# Mutating a nanobody against a TlpA family disulfide reductase

The target was a TlpA family protein disulfide reductase from Myroides.

Target sequence: MGDKLPEFKGFTPEDKELTLSSFLEGKKLVLVDVWASWCGPCRQENPNVVKTYEDYHKLGFDIIGYSLDKDKVAWVKAIAADKLTWAQVSNLQFWKDPIVADYGIQGIPANYLIDGNGVIVAMDLRGNELGEKIKELLVK

Starting nanobody, numbered sequentially rather than by an antibody scheme: QVQLVESGGGLVQAGGSLRLSCAASGFTDDDYYAAWYRQAPGKEREWVAAINGPGGATKYADSVKGRFTISRDNAKNTVYLQMNSLKPEDTAVYYCYVYQDGGYWGQGTQVTVSA

Co-folded model of the target and the binder:
């Protein structure tokens, strides 16, 4: 909390490179959402994340999804099935993905709410807490 | 080849306890995702609990939080679901799911909770 989130690099479903720093250009508030198609609790939370995006995107909230998938086909199918319309990256490395060690991730879902400078303002928000925190930061 | 064998289901009165086991074989290391799902008659299969990542972090659906505990014994390649304070609405077929190089399901074990 208060620390700058470490940089990452990943690839979109279209095999385009994307870094956290490049994604953050021009952004007010960003959720970094670490998930996977095979992760039951991630999939259960995804509808709430979609609703939150719909509610707050116009107010300056954005999301970048970082997947620990190993199989690209399963990853892309899950994006479509769950309506995850925001930027999505993966290195397709499962638990060997560098983000796991770099962020000290012990399990997923894991998320980090950061400002436009990459400073962590909240972590691991779920359910109603996610929308409530974003509303607090963007509306008042 | 990965194989999952569930056991521990049965009939129990409300307020009782059961422990489900999922013996897994054919895995190559301990960094796997394991979960329990359940399916009640006429309903879609729903996620119940998961244990994942190098730290063995646990997650629970709201409906079972505080009552169910997922754990694993890596020496035995076995995943457990301890179910306490059971309610009739917990009645379902419970499925073990494991993901590592692909997703694998067990055949299911029936849990029936009588009033």
């Amino acid at each position: 909390m208060g620390d700058k989130l470490p940089e990452f690099k990943g690839f979109t479903p279209e095999d385009k490179e994307l870094t956290l720093s490049s994604f953050l250009e021009g952004k007010k508030l960003v959720l970094v959402d670490v998930w996977a198609s095979w992760c039951g609790p991630c999939r259960q939370e995804n509808p709430n994340v979609v609703k939150t995006y719909e509610d707050y995107h116009k107010l300056g909230f954005d999301i970048i999804g970082y997947s620990l998938d190993k199989d690209k086909v399963a990853w892309v199918k899950a994006i479509a099935a769950d309506k995850l319309t925001w930027a999505q990256v993966s290195n397709l490395q499962f638990w060997k993905d560098p983000i796991v060690a770099d962020y000290g991730i012990q399990g997923i879902p894991a998320n980090y709410l950061i400002d436009g400078n990459g400073v962590i303002v909240a972590m691991d928000l779920r359910g109603n807490e996610l929308g409530e925190k974003i509303k607090e930061l963007l509306v008042k | 080849q990965v194989q999952l064998v569930e056991s521990g289901g049965g009939l129990v009165q409300a307020g009782g306890s059961l422990r489900l086991s999922c013996a897994a074989s054919g895995f190559t290391d301990d960094d796997y995702y394991a979960a329990w799902y359940r399916q009640a008659p006429g309903k879609e299969r729903e996620w119940v609990a998961a244990i994942n990542g190098p730290g063995g972090a646990t997650k629970y659906a709201d409906s079972v939080k505080g009552r169910f505990t997922i754990s694993r014994d890596n020496a035995k390649n076995t995943v457990y679901l301890q179910m306490n304070s059971l309610k009739p609405e917990d009645t379902a077929v419970y499925y073990c799911y494991v993901y590592q190089d692909g997703g694998y399901w067990g055949q299911g074990t029936q849990v029936t909770v009588s009033a």

All structures and binding outcomes here were computed predictions, not experimental measurements.

## 1. A57V

Ala57, in the binder's CDR2, only grazed the target's Gln106 and Gly107. With A57V, predicted affinity rose sharply, and this candidate became the parent sequence.

Valine packed against both residues, probably filling space that a methyl group left open. The backbones of binder Asp31 and Gly55 gained hydrogen bonds to target Trp95 and Gln106, respectively, while that of binder Gln100 lost its bond to target Lys70.

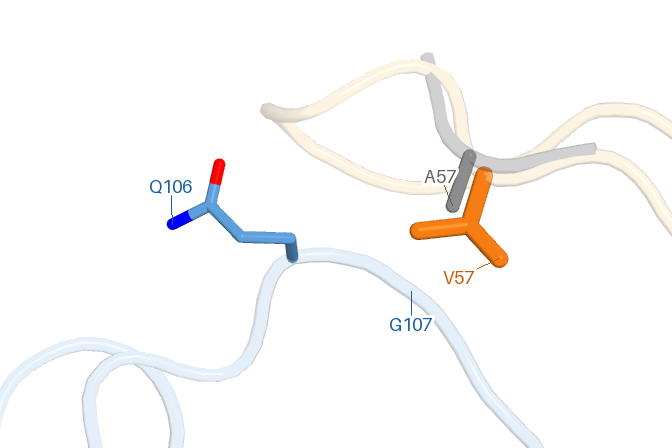
A57V, with the old side chain in gray, the new one in orange, and target Gln106 and Gly107 in blue. Here and below, any dashes link polar atoms that lie close in one sampled model; the text follows the consensus of the predictions, so the two can differ.

## 2. V57L

Binder Val57 rested against target Gln106 and Gly107. The V57L candidate was compared with the parent sequence, and its predicted binding was judged far worse.

Leucine reached the same residues, but binder Asp31, Tyr33 and Pro54 lost their respective packing against target Trp95, Pro41 and Gln106. The longer side chain may have shifted the surrounding loops. Valine stayed.

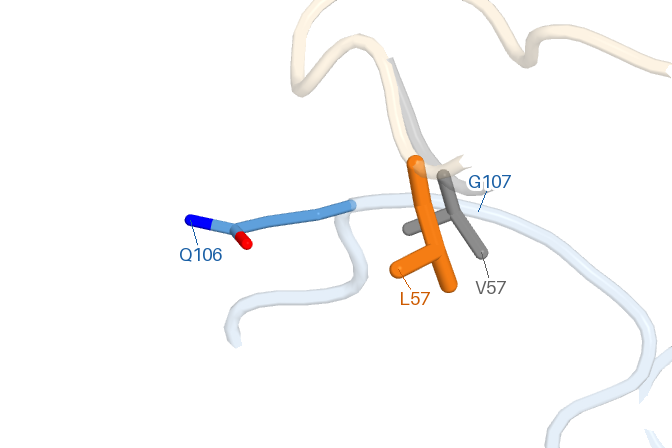
V57L beside target Gln106 and Gly107.

## 3. Y99L

Tyr99, in the binder's CDR3, lay against target Trp38 and Phe94. For predicted binding, Y99L was very harmful.

The candidate could not be placed reliably on the target and was dropped. A plausible reason is that leucine could not reproduce the broad, flat contact of a ring with two aromatic neighbours.

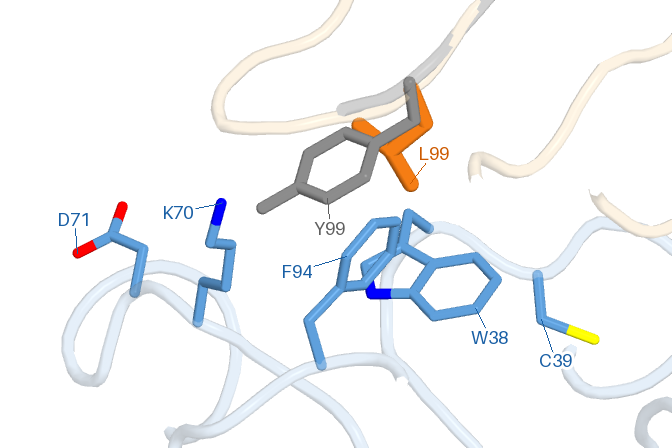
Y99L laid onto the earlier design's pose, with target Trp38, Cys39, Lys70, Asp71 and Phe94.

## 4. Y32T

Tyr32, in the binder's CDR1, made only glancing contact with target Phe94. The sequence containing Y32T was predicted to bind more tightly and was carried forward.

Threonine merely brushed target Phe94 and Trp95, but binder Gln100 regained its backbone hydrogen bond to target Lys70. The benefit may have been indirect, arising from how the loops settled.

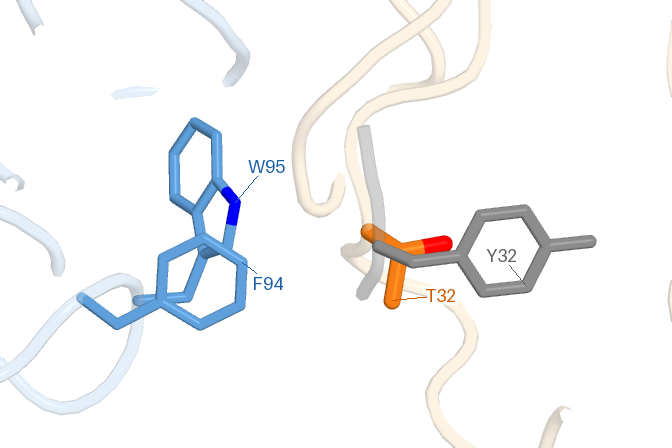
Y32T near target Phe94 and Trp95.

## 5. Y33H, N52Q and G102R

Binder Tyr33 contacted target Trp38, Cys39 and Pro41 and hydrogen-bonded to the Gly40 backbone. Binder Asn52 met target Trp95 and Gly107 and bonded to the Ile108 backbone, while binder Gly102 had no lasting partner. When Y33H, N52Q and G102R were made together, predicted affinity rose, and all three entered the parent sequence.

His33 packed against target Trp38 and Phe94 and hydrogen-bonded to the Trp38 backbone. Gln52 kept the backbone bond and lay against target Trp95 and Ile108, and Arg102 reached target Asp71. Binder Tyr97 gained packing with target Trp38, and binder Tyr99 bonded to the backbone of target Lys70 and Asp71. These gains apparently outweighed contacts lost by binder Asp31, Ala50 and Pro54, although this candidate alone could not apportion the credit.

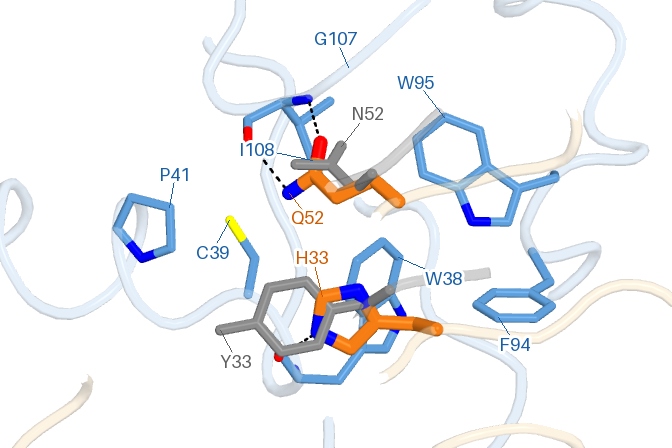
N52Q and Y33H with target Trp38, Cys39, Pro41, Phe94, Trp95, Gly107 and Ile108.

## 6. D31V, K59R, D101Y and R102G

Binder Asp31 touched target Phe94, and binder Lys59 lay on target Pro41, near the like charge of Arg126. Binder Asp101 skimmed target Lys70 and Asp71, and binder Arg102 packed against the latter. Set against the parent sequence, the candidate with D31V, K59R, D101Y and R102G was predicted to bind far worse and was discarded.

Arg59 added hydrogen bonds to the backbone of target Gly107, Ile108 and Pro109, and Tyr101 packed against target Lys70. However, Val31 and Gly102 had no stable partners, and binder His33, Pro54 and Tyr99 lost interactions with target Phe94, Trp95 and Lys70, respectively. The new bonds seemingly could not repay losses concentrated around the target's aromatic residues.

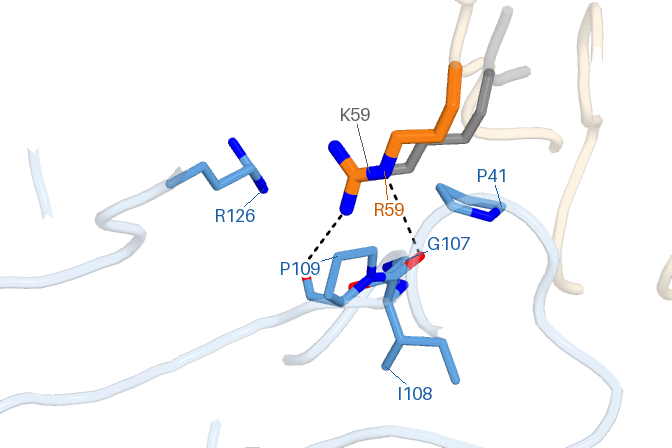
K59R with target Pro41, Gly107, Ile108, Pro109 and Arg126.

## 7. D31K, Y97H and Y99F

Binder Asp31 contacted target Phe94, and binder Tyr97 contacted target Trp38. Binder Tyr99 met both rings and bonded to the backbone of target Lys70 and Asp71. Together, D31K, Y97H and Y99F were very harmful to modelled binding and were not kept.

No dependable pose emerged. Phenylalanine lacks tyrosine's hydrogen-bonding hydroxyl, which may have mattered, but the charge reversal or the smaller ring at 97 could also have contributed.

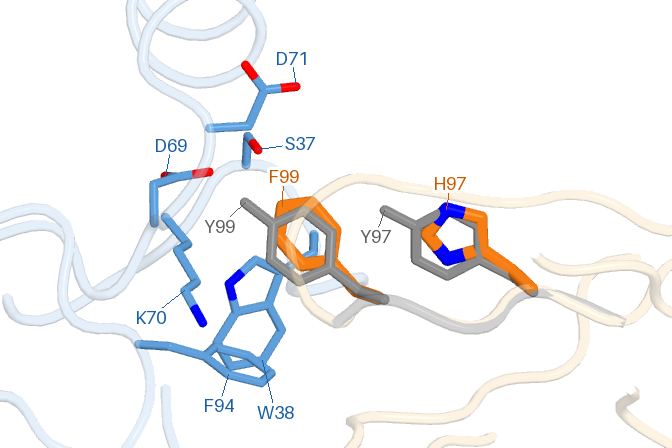
Y99F and Y97H laid onto the earlier design's pose, with target Ser37, Trp38, Asp69, Lys70, Asp71 and Phe94.

## 8. T32Y, G55A, G56R and Q100P

Binder Thr32 grazed target Phe94 and Trp95, and binder Gln100 grazed target Lys70 and Phe94. Binder Gly55 and Gly56 made no consistent contact. The sequence containing T32Y, G55A, G56R and Q100P bound more tightly in the prediction and became the parent sequence.

Ala55 packed against target Gln106, and the Pro100 backbone hydrogen-bonded to target Lys70. Arg56 found no steady partner, and the restored Tyr32 scarcely reached target Phe94. Added packing and a CDR3 stiffened by proline were plausible causes, though neither was tested alone.

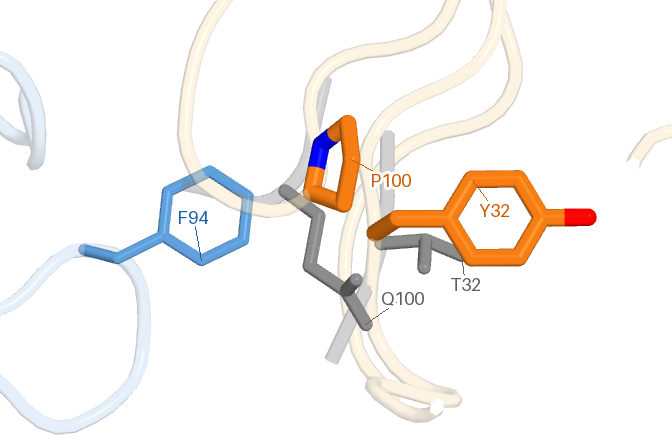
Q100P and T32Y with target Phe94.

## 9. Q52L, P54Y and Y99Q

Binder Gln52 and Pro54 both lay against target Trp95, and Gln52 also engaged target Ile108. Binder Tyr99 now packed against target Trp38, Lys70 and Phe94 and hydrogen-bonded to Asp69 and the backbone of Lys70 and Asp71. With Q52L, P54Y and Y99Q, predicted affinity fell steeply, and the parent sequence stood.

The binder's placement became uncertain. Removing a polar group from CDR2 and a ring from CDR3 may have weakened both loops' hold at once.

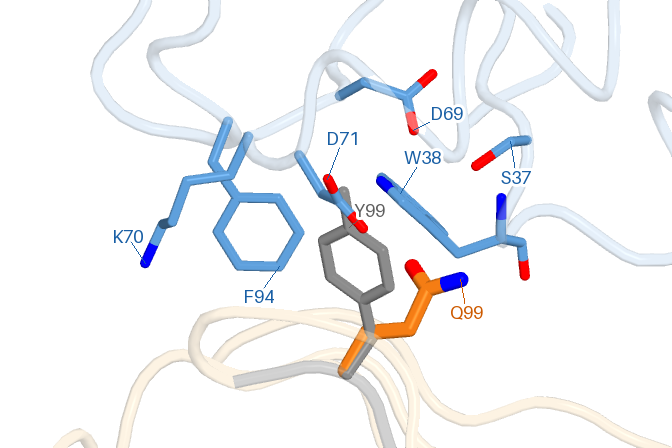
Y99Q laid onto the earlier design's pose, with target Ser37, Trp38, Asp69, Lys70, Asp71 and Phe94.

## 10. H33Y

Binder His33 contacted target Trp38 and Phe94 and bonded to the Trp38 backbone. The H33Y reversion was weighed against the parent sequence, and its computed binding was worse.

Tyrosine lay against target Trp38 and Cys39 and bonded to the Gly40 backbone, leaving Phe94. Binder Gln52 gained contact with target Gly107, but binder Tyr99 lost its bond to target Asp69. Histidine, which was retained, perhaps fitted better by reaching Phe94 without disturbing Tyr99.

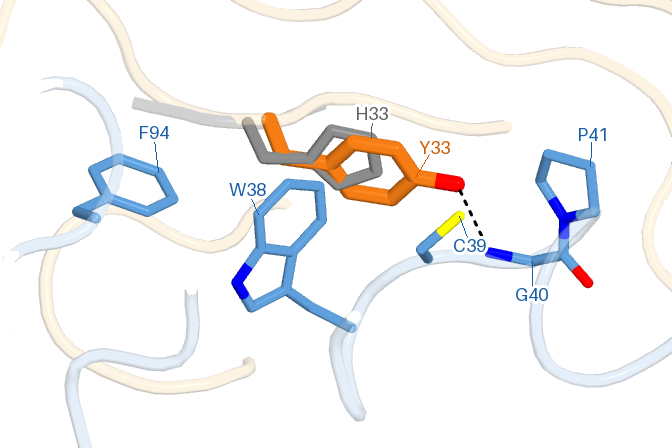
H33Y with target Trp38, Cys39, Gly40, Pro41 and Phe94.

## 11. Q52R, Y99T and D101N

Binder Gln52 engaged target Trp95 and Ile108. Binder Tyr99 linked target Trp38 and Phe94 with the Asp69 to Asp71 loop, which binder Asp101 touched lightly. For predicted binding, the combination of Q52R, Y99T and D101N was severely harmful, and it was set aside.

There was no trustworthy pose to inspect. Threonine was probably too short to span tyrosine's contacts, although the other mutations could have shared responsibility.

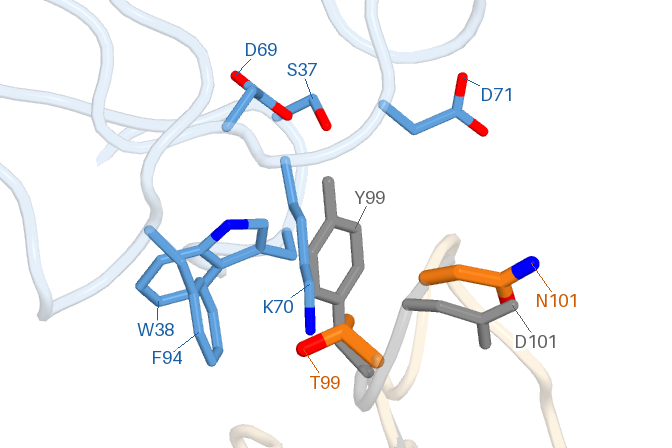
Y99T and D101N with target Ser37, Trp38, Asp69, Lys70, Asp71 and Phe94.

## 12. D101A

Binder Asp101 made only marginal contact with target Lys70 and Asp71. The sequence containing D101A was predicted to bind more loosely, so aspartate stayed.

Alanine brushed the same residues, but binder Pro100 lost its backbone hydrogen bond to target Lys70. Aspartate may have supported the loop's shape or offered a favorable charge near the lysine.

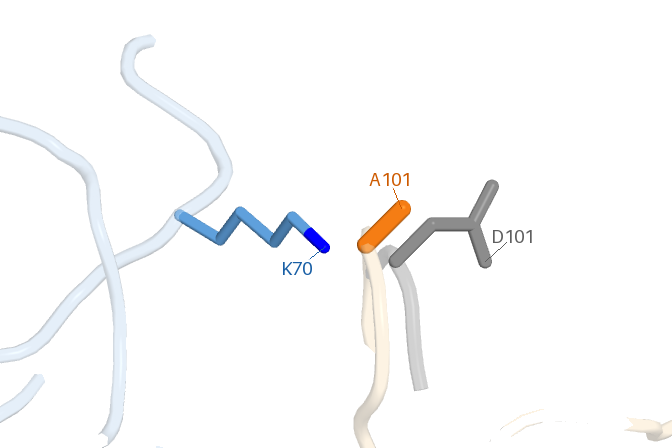
D101A beside target Lys70.

## 13. Y97M

Binder Tyr97 rested on target Trp38. When the binder was modified by Y97M, its predicted affinity fell, and the mutation was dropped.

Methionine still contacted Trp38, but the bond between binder Pro100 and target Lys70 again disappeared. A rigid ring may have braced CDR3 better than a flexible chain.

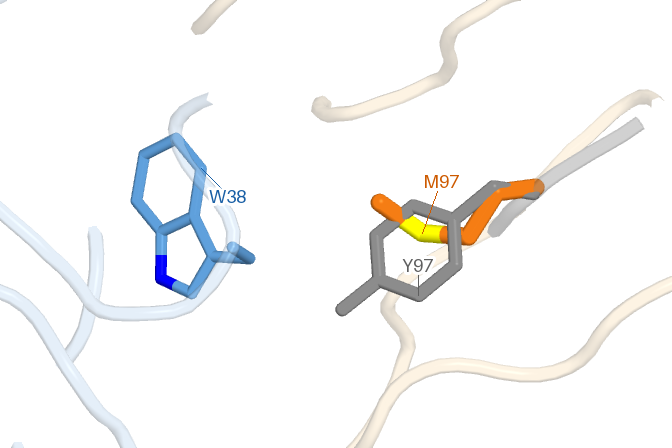
Y97M beside target Trp38.

## 14. H33L, G53S, A55T and Y99V

Binder His33 and Tyr99 shared target Trp38 and Phe94, binder Gly53 grazed target Trp95, and binder Ala55 met target Gln106. Compared with the parent sequence, the candidate carrying H33L, G53S, A55T and Y99V was judged far worse in predicted binding and went no further.

Its position on the target was unresolved. Losing both rings and their hydrogen bonds was one possible cause, and crowding in CDR2 another.

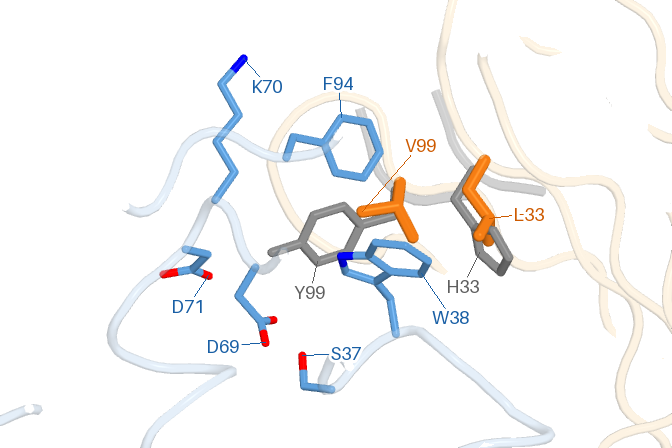
Y99V and H33L with target Ser37, Trp38, Asp69, Lys70, Asp71 and Phe94.

## 15. D29T, Y32W, V57L and Y99F

Binder Asp29 formed a salt bridge with target Lys70, in the loop to which binder Tyr99 hydrogen-bonded. Binder Tyr32 brushed target Phe94, and binder Val57 lay against target Gln106. Together, D29T, Y32W, V57L and Y99F did great harm to predicted binding and were rejected.

No reliable complex was obtained. V57L had already been damaging alone in an earlier parent sequence, and removing the carboxylate and hydroxyl may have compounded its effect.

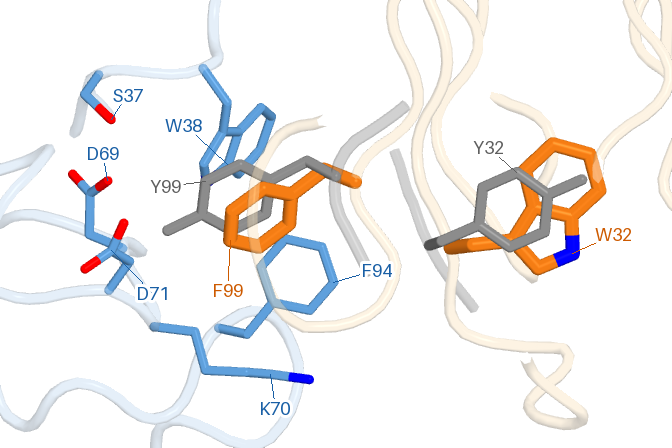
Y99F and Y32W laid onto the earlier design's pose, with target Ser37, Trp38, Asp69, Lys70, Asp71 and Phe94.

## 16. D29N, P54I, V57I and D101K

Binder Asp29 paired with target Lys70, with binder Asp101 nearby, while binder Pro54 and Val57 contacted target Trp95 and Gln106, respectively. The sequence containing D29N, P54I, V57I and D101K was predicted to bind far more loosely and was not adopted.

The pose was uncertain even with Tyr99 intact. Removing two negative charges and adding a positive one near target Lys70 was probably unfavorable, though the CDR2 mutations could not be excluded as causes.

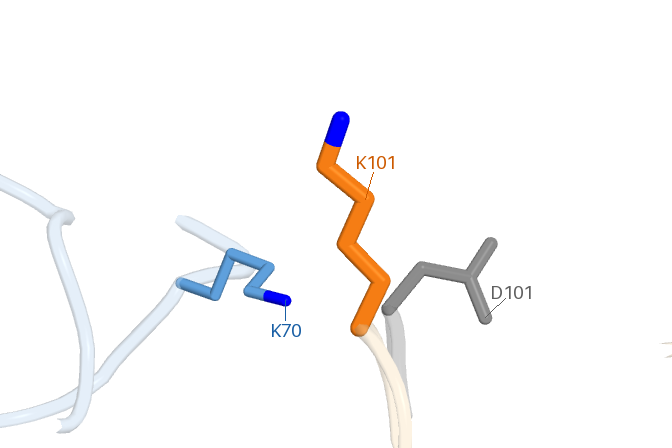
D101K laid onto the earlier design's pose, with target Lys70.

## 17. D29E, Q52F, K59F and Y99N

Binder Asp29 and Tyr99 held the target's Lys70 loop, binder Gln52 bonded to the backbone of target Ile108, and binder Lys59 sat near target Arg126. With D29E, Q52F, K59F and Y99N, computed affinity fell sharply, leaving the parent sequence unchanged.

No convincing arrangement was found. Any relief of repulsion near Arg126 was presumably outweighed by the other changes, including the loss of Tyr99.

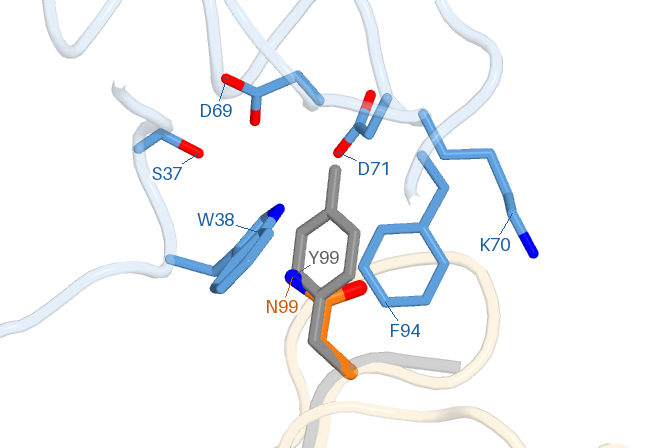
Y99N laid onto the earlier design's pose, with target Ser37, Trp38, Asp69, Lys70, Asp71 and Phe94.

## 18. H33I

Binder His33 lay against target Trp38 and Phe94, with a hydrogen bond to the Trp38 backbone. The H33I candidate was compared with the parent sequence, and its predicted binding was about equivalent. Histidine was kept.

Isoleucine gave up the hydrogen bond but packed against target Trp38, Phe94 and Trp95, and binder Gln52 gained contact with Trp38. Broader nonpolar contact apparently compensated for the missing bond.

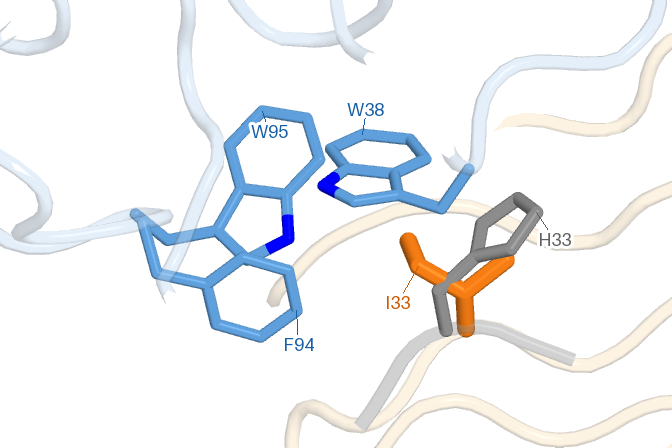
H33I with target Trp38, Phe94 and Trp95.

## What the predictions favored

The best design was candidate 8, which was predicted to bind far better than the starting nanobody, through a confidently modelled interface. It carried Y33H, N52Q, G55A, G56R, A57V, Q100P and G102R.

Its sequence: QVQLVESGGGLVQAGGSLRLSCAASGFTDDDYHAAWYRQAPGKEREWVAAIQGPARVTKYADSVKGRFTISRDNAKNTVYLQMNSLKPEDTAVYYCYVYPDRGYWGQGTQVTVSA

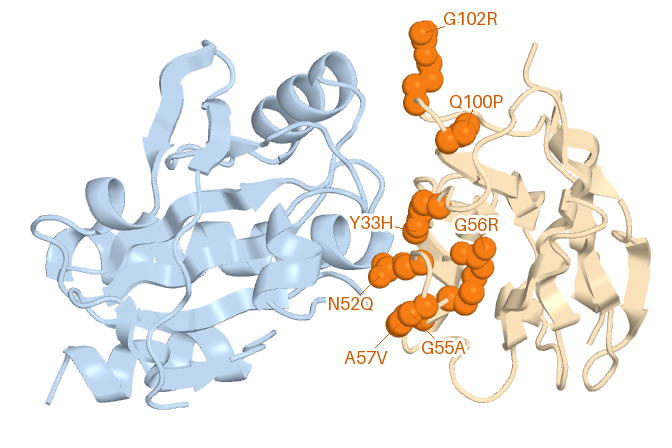
The whole final complex, with the target in pale blue, the binder in pale orange, and side chains that differ from the start as orange spheres.

The predictions favored a binder that covered the target's Trp38, Phe94 and Trp95 while making polar contacts with its Asp69 to Asp71 loop. Binder Tyr99 joined these regions through its ring and hydroxyl. Every candidate that replaced it fared far worse, although only leucine was tested alone. Tyrosine was preferred to methionine at binder position 97. At 33, histidine and isoleucine, which both reached target Phe94, were preferred to tyrosine.

In the binder's CDR2, the clearest preference was for valine at 57, against target Gln106, where alanine appeared too small and leucine too long. Gln52 supplied a hydrogen bond to the backbone of target Ile108, and Pro54 and Ala55 supplied compact packing, though their separate contributions were not established. Around target Lys70, the favored design had acidic residues at binder positions 29 and 101 and a backbone hydrogen bond from Pro100. It also placed binder Arg102 against target Asp71, Asp31 in a salt bridge with target Lys96, and framework Trp47 on target Gly40 and Pro41.

The predictions argued against replacing the binder's Tyr97 or Tyr99, lengthening its residue 57, removing negative charge near target Lys70, or accepting extra hydrogen bonds at the cost of packing against the target's aromatic residues.